Editing a minibinder against a CHAD domain-containing protein

The target is a CHAD domain-containing protein: MKRHLRSFVKNDEQEDLHRFRTGVKKLRALLILGDSAAEDVTLEKRFKPVRKIFKQAGEIRNAYINQELGKAVGENTDFIREQQQIMKITTRRFNADKDQHSAWLRKTRRSLLKRIRPISKHHLSLYYRQQLEIIATTIKPSPF

The starting minibinder is: HPPSPSEGKKFSPEERKEARKFVIEILQKNGLDFSPEEIEELVELLMSMISLSGIREYIEKFFN

Predicted structure:
């Protein structure tokens, strides 16, 4: 992920932001799965700094996507120009924070490695069965 | 690339189906939208994270 952010700062390639954001979504999903299996929220809380980077990258991506959609449907130049200006401003702000982003990535890596534990196959099965039992005992059988 | 074979324990086809249901349920609860191919990748990663080395390796690669 650092590699894609460094490449974006150097080359201004939207594909680098896309790959960064896709990787963040995947890791966040895995952390949520791990916390759910352990009935905890510790890992997702520790991931917050990376989610801030994700949101900032999303501002750039939204402007880029809107710009491309506007071109494809033949929108007037005022809309496209506005999206280009938004993308420029958000990119400048994002790149100005690159050292902070690197610090957040290092801190998050250390925090996750300290707290990550193996996910028990038995615990996953137990979690699922407990949720089904809670639903069954909470919802009375319907005559329908 | 897919992770190495299970570190001593493999999921049965039935256990894999249960893990997939768990993944889909939790993703839906959190408003996360993934393609079927991405869901299967998450299932494979979840099963590889049974080992501590598998989890640590994935995190190291992500932050690198």
């Amino acid at each position: 992920m650092k590699r894609h952010l460094r490449s974006f700062v150097k080359n201004d390639e939207q594909e680098d932001l896309h790959r960064f954001r896709t990787g963040v979504k995947k890791l966040r999903a895995l952390l949520i799965l791990g916390d759910s299996a352990a009935e905890d929220v510790t890992l997702e809380k520790r991931f917050k700094p990376v989610r801030k980077i994700f949101k900032q990258a999303g501002e750039i991506r939204n402007a880029y996507i809107n710009q491309e959609l506007g071109k494809a449907v033949g929108e007037n130049t005022d809309f496209i120009r506005e999206q280009q200006q938004i993308m420029k401003i958000t990119t400048r702000r994002f790149n100005a924070d690159k050292d902070q982003h690197s610090a957040w990535l290092r801190k998050t890596r250390r925090s996750l490695l300290k707290r990550i534990r193996p996910i028990s196959k038995h615990h996953l099965s137990l979690y699922y069965r407990q949720q089904l039992e809670i639903i069954a005992t909470t919802i009375k059988p319907s005559p329908f | 690339h897919p992770p190495s074979p299970s570190e001593g324990k493999k999921f049965s086809p039935e256990e894999r189906k249960e893990a997939r249901k768990f993944v889909i349920e939790i993703l839906q609860k959190n408003g996360l939208d993934f393609s079927p191919e991405e869901i299967e990748e998450l299932v494979e990663l979840l099963m590889s994270m049974i080992s501590l080395s598998g989890i640590r390796e994935y995190i190291e690669k992500f932050f690198n």

All structures and binding effects described here are computed predictions, not laboratory measurements.

Can editing the binder's Phe22 to His and Phe63 to Trp be expected to help it engage the target? No, the pair is predicted to be detrimental compared with the starting design, which is our template until something beats it. In the template, Phe22 in the first helix rests against the target's Leu33, Ser36, Ala37, Leu124 and Tyr127. Phe63, in the third helix, nestles among the target's Leu27, Val50, Leu105, Thr108, Arg109 and Leu112. The edited binder cannot be placed reliably, so its contacts are unknown. Histidine may be too polar for the first site, or tryptophan too bulky for the second, but this design cannot separate the two.

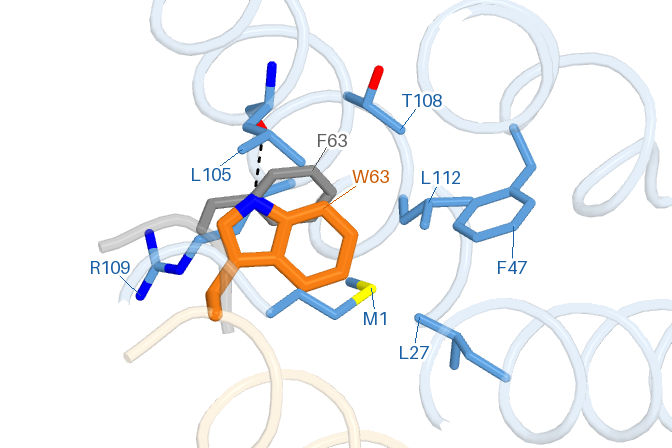
Phe63 to Trp, with the old side chain in gray, the new one in orange, and target residues including Leu27, Leu105 and Leu112 in blue. These views use one predicted model apiece and draw its polar contacts as dashes; some don't hold up in repeat predictions, and the text doesn't count them.

Does the Phe62 to His design retain less predicted affinity than the template? Yes, it retains less. The binder's Phe62, in the third helix, makes a backbone hydrogen bond with the target's Met1 and lies against Met1, Gly23, Val24, Leu27 and Phe47. With histidine, no trustworthy bound arrangement emerges. Histidine has the same backbone groups to offer, so the likely problem is a smaller, polar ring on a greasy surface.

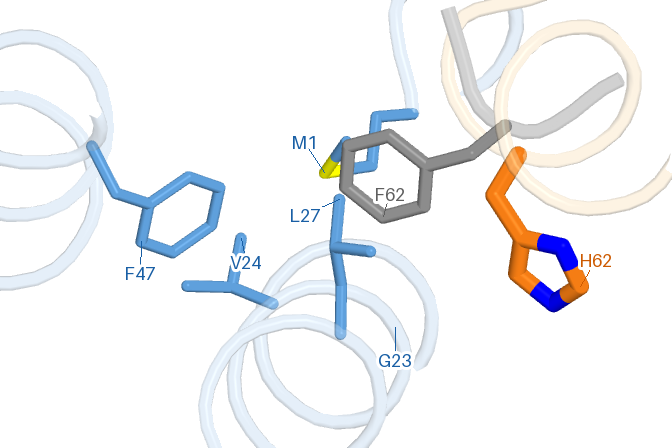
Phe62 to His, with the target's Met1, Gly23, Val24, Leu27 and Phe47.

Is the modelled effect of Phe22 to Gln on affinity enhancing, neutral or detrimental? Detrimental. The binder gives up the ring that covers the target's Leu33, Ala37, Leu124 and Tyr127, and its position becomes uncertain. A flexible, polar amide is probably a poor cover for this largely hydrophobic patch, a reading that also fits the earlier design with histidine here.

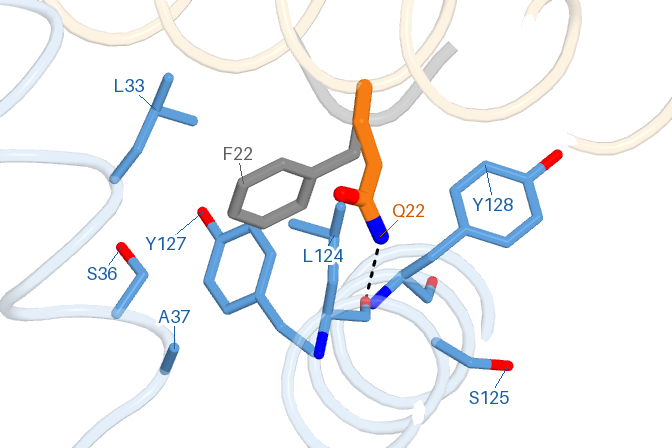
Phe22 to Gln, with target residues including Leu33, Ser36, Ala37, Leu124 and Tyr127.

True or false: with Lys29 to Leu, the binder is no longer predicted to bind as well as the template? False; it binds about as well in the model, and the template stays. Lys29, in the binder's first helix, only grazes the target's Tyr127 and Gln131, and leucine finds no lasting partner. The binder's nearby Ile26 picks up the target's Ile32, to no clear benefit. Extra hydrophobicity seems to buy little at the rim of the interface.

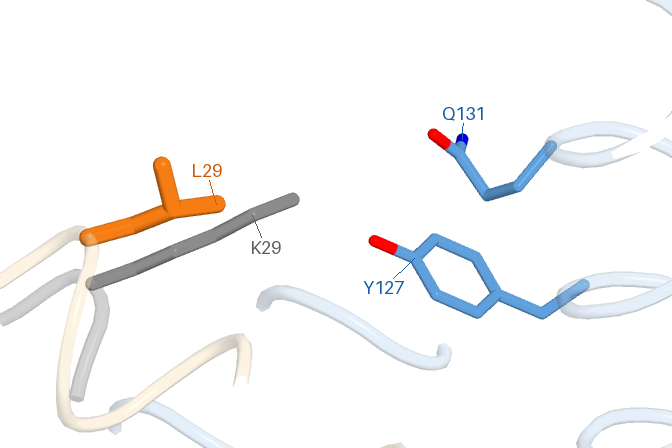
Lys29 to Leu, with the target's Tyr127 and Gln131.

Can Phe63 to Asn be regarded as beneficial for predicted binding? No, it is detrimental. The binder's phenylalanine fills a pocket lined by the target's Leu27, Val50, Leu105 and Leu112, whereas the asparagine design has no dependable fit. A short amide would presumably leave much of that pocket empty and find few hydrogen bonds to replace those it makes with water.

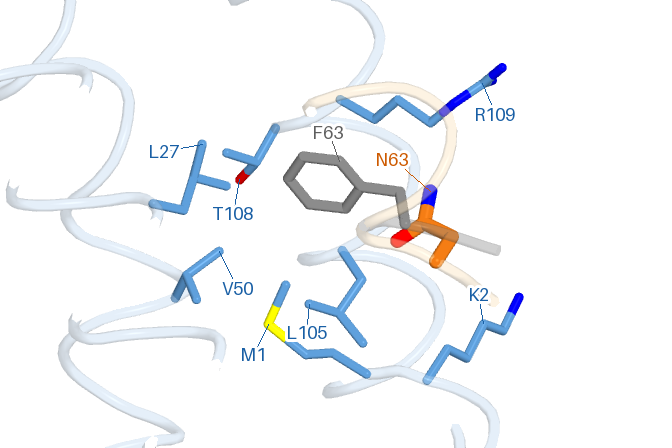
Phe63 to Asn, with target residues including Leu27, Val50, Leu105 and Arg109.

Does a design combining Phe62 to His with Asn64 to Phe hold less computed affinity than the template? Yes, it holds less. Asn64, the binder's last residue, just brushes the target's Met1, Lys2 and Arg3, and the new complex is too uncertain to show where a ring there would go. Phe62 to His is already unfavorable alone, and a phenylalanine two places along apparently cannot make up for it.

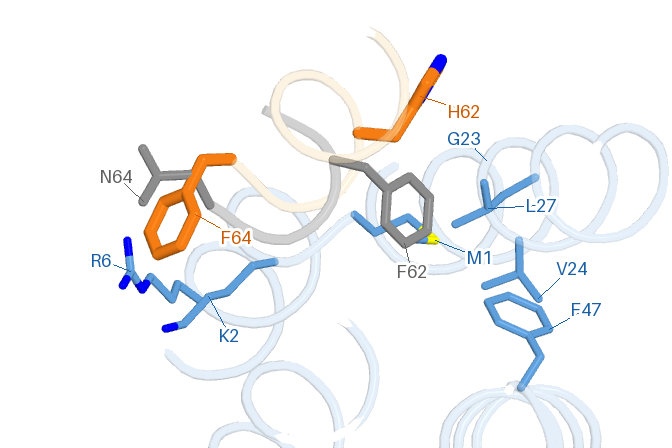
Phe62 to His and Asn64 to Phe, with target residues including Met1, Lys2, Val24 and Leu27.

How should Phe34 to Ser be classed for predicted affinity: enhancing, neutral or detrimental? Detrimental. Phe34 sits in the loop between the binder's first two helices and leans on the target's Lys25, Lys26 and Ala29. Lysine is charged only at its tip, and its hydrocarbon stem makes a good surface for a ring. Serine is probably too small and polar to use that surface, though the model settles on no clear placement to confirm it.

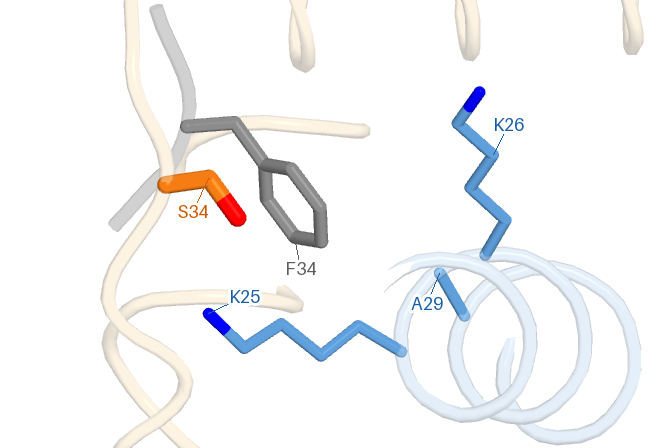
Phe34 to Ser, with the target's Lys25, Lys26 and Ala29.

Is it true that with Arg56 to Glu, the binder falls short of the template in predicted binding? False; it is now expected to bind better, and this design becomes the template. Arg56, in the binder's third helix, touches the target's Leu113 and donates a hydrogen bond to its backbone. Glutamate keeps the packing but loses the bond, so the contacts do not explain the gain. Charge might: this stretch of the target is rich in arginine and lysine, and should prefer an acidic neighbor.

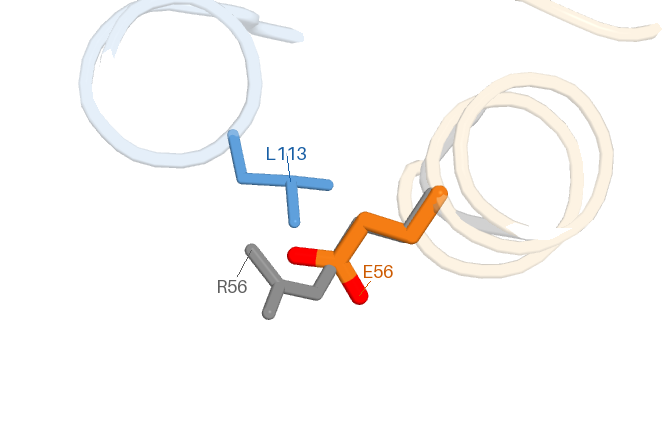
Arg56 to Glu, with the target's Leu113.

Can Phe63 to Gln be expected to improve engagement of the target? No, it is predicted to be strongly detrimental against the new template. The binder loses the ring that sits among the target's Leu27, Leu105 and Leu112, and no reliable complex results. Glutamine reaches farther than asparagine but is still polar, which suggests that reach alone does not satisfy this pocket.

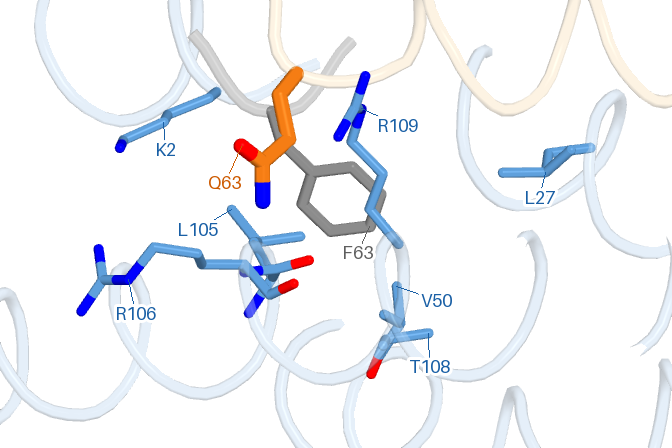
Phe63 to Gln, with target residues including Leu27, Val50, Leu105 and Thr108.

Does the Leu46 to Val design keep less modelled affinity than the template? Yes, it keeps less. From the binder's second helix, Leu46 reaches the target's Ile119 and Leu124, while valine meets the target's Leu33 instead. Both side chains are hydrophobic, so the difference probably lies in shape. Valine is shorter, and it branches next to the backbone, which helices tolerate less well.

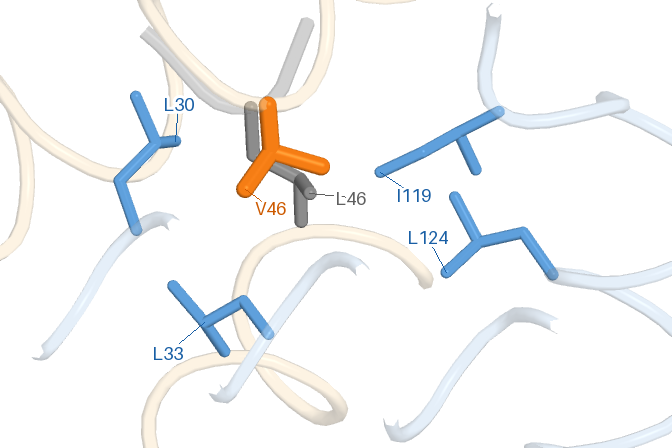
Leu46 to Val, with the target's Leu30, Leu33, Ile119 and Leu124.

Is Phe63 to Leu enhancing, neutral or detrimental for computed affinity? Detrimental, by a wide margin. Leucine keeps this binder position hydrophobic, as the target's Leu27, Leu105 and Leu112 would seem to ask, yet the design cannot be positioned with any certainty. Taken with the amide designs, this suggests that the pocket needs the size and flat shape of a phenyl ring. Tryptophan, tried only alongside another edit, gives no sign that bigger is better.

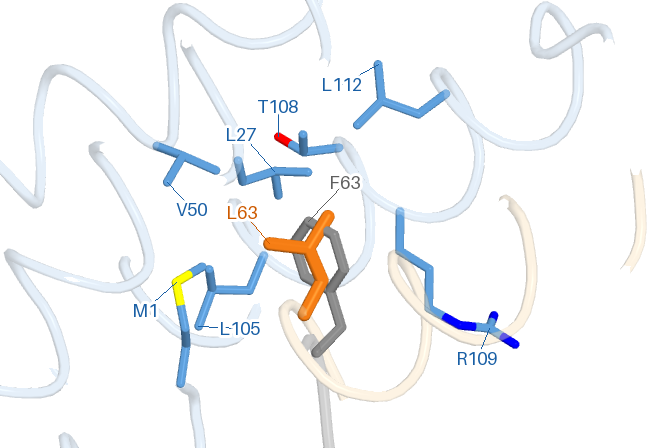
Phe63 to Leu, with target residues including Leu27, Val50, Leu105 and Leu112.

True or false: Phe11 to Gln leaves the binder with weaker predicted binding than the template? True, it is expected to bind less well. Phe11, in the loop before the binder's first helix, lies against the target's Lys121. The glutamine design yields no dependable contacts to compare. The ring may matter for covering the target's surface, for steadying the binder's own loop, or both.

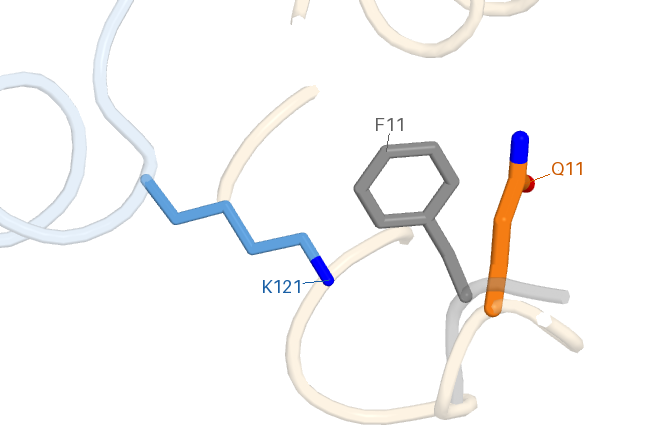
Phe11 to Gln, with the target's Lys121.

Can Glu15 to Asp together with Phe34 to Met be counted as beneficial? No, the predicted loss in binding is large. In the template, Glu15 in the first helix forms a salt bridge with the target's Lys121, and Phe34 rests on the target's Lys25 and Ala29. How the edited binder sits is unresolved. Aspartate keeps the charge with less reach, and methionine keeps the hydrophobicity without the ring, so either or both could be responsible.

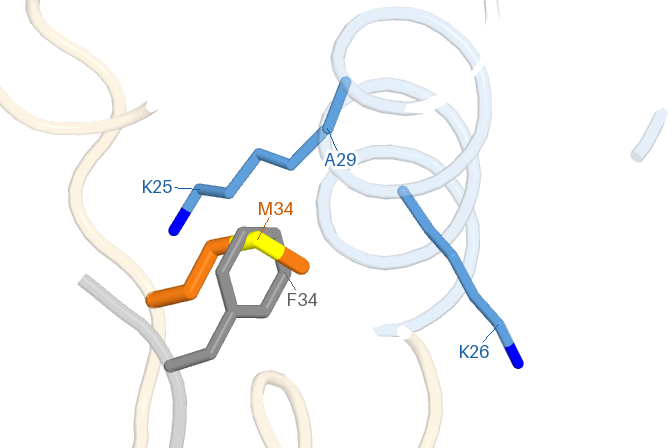
Phe34 to Met, with the target's Lys25, Lys26 and Ala29.

Does the Leu52 to Gly design retain less predicted affinity than the template? No, it holds far more, and it becomes the template, with Glu56 carried along. Leu52, in the loop between the binder's second and third helices, touches the target's Pro118, while glycine makes no persistent contact. Elsewhere, the binder's Phe34 gains the target's Lys26, and its Leu42 and Leu45 gain the target's Leu30. Packing is lost between the binder's Glu15, Leu46 and Tyr58 and the target's Lys121, Leu124 and Leu27, respectively. One plausible reading is that glycine, which allows backbone angles that strain other residues, eases the turn and lets the helices seat differently.

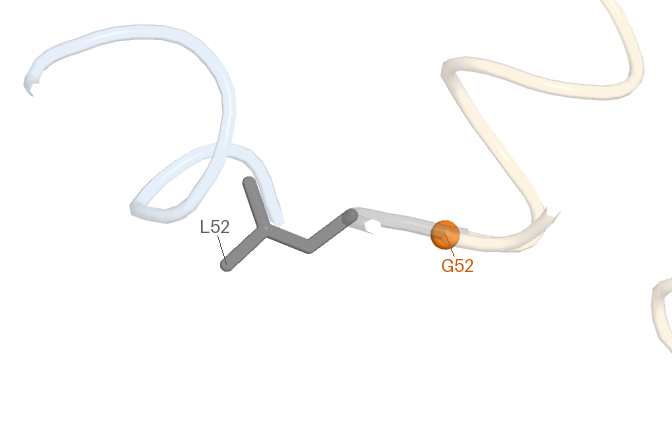
Leu52 to Gly, with the old binder laid onto the new pose.

How does pairing Glu25 to Lys with Ile59 to Leu affect modelled affinity: is it enhancing, neutral or detrimental? Enhancing, and both edits join the template. Position 25, in the binder's first helix, has no stable contact with the target before or after. In the third helix, Leu59 keeps isoleucine's contacts with the target's Leu113 and Ile116 and adds Leu27, although the binder's Phe63 loses touch with the target's Val50. Better hydrophobic packing is a tempting explanation, but neither edit is tested alone, so neither can take the credit.

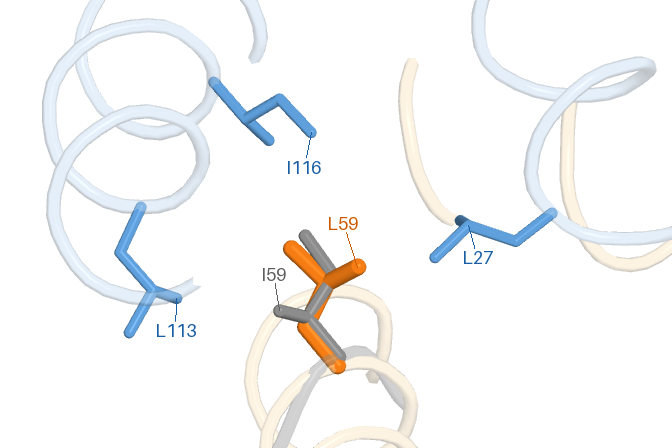
Ile59 to Leu, with the target's Leu27, Leu113 and Ile116.

True or false: with Glu60 to Asp, the binder no longer matches the template in predicted binding? False; it is computed to bind about as well, and the template keeps Glu60. Either acid, projecting from the binder's third helix, forms a salt bridge with the target's Arg109. The binder's Met49 also gains the target's Leu43, without evident benefit. Arginine's long, flexible side chain can probably accommodate the shorter partner.

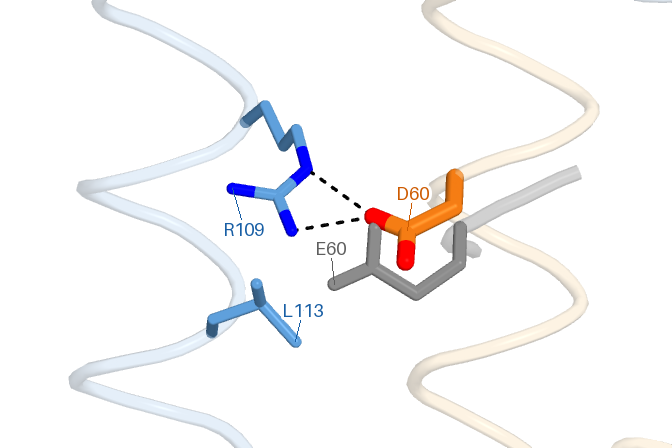
Glu60 to Asp, with the target's Arg109 and Leu113.

The best design overall carries Glu25 to Lys, Leu52 to Gly, Arg56 to Glu and Ile59 to Leu. It is predicted to bind far better than the start, with a confidently modelled interface. Its sequence is: HPPSPSEGKKFSPEERKEARKFVIKILQKNGLDFSPEEIEELVELLMSMISGSGIEEYLEKFFN

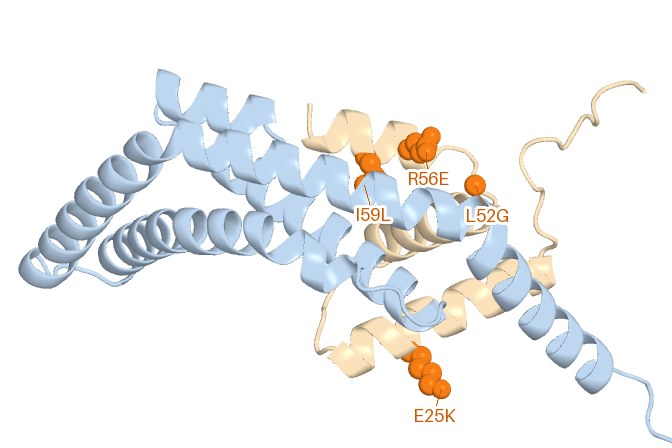
The final complex, with the target in pale blue, the binder in pale orange, and side chains that differ from the start as orange spheres.

What the predictions favor for this target is a broad hydrophobic face anchored by phenylalanines. In the final complex, the binder's Phe63 sits among the target's Leu27, Leu105 and Leu112, and Phe62 covers the target's Met1, Val24 and Leu27. Phe22 lies on the target's Leu33, Ser36 and Ala37, Phe34 on its Lys25, Lys26 and Ala29, and Phe11 now on its Tyr128. Between the rings, the binder's Leu42, Leu45, Leu46, Met49 and Leu59 together cover the target's Leu27, Leu30 and Leu33.

Around that face, the predictions favor acids near the target's basic residues. The binder's Glu41, Glu56 and Glu60 end up in salt bridges with the target's Lys26, Arg117 and Arg109, respectively, and aspartate serves about as well at position 60. In the binder's loop, they strongly prefer glycine to leucine at position 52, even at the cost of a direct contact. They argue against swapping the anchoring rings for polar side chains, shortening Leu46 to valine, or treating leucine as a stand-in for Phe63.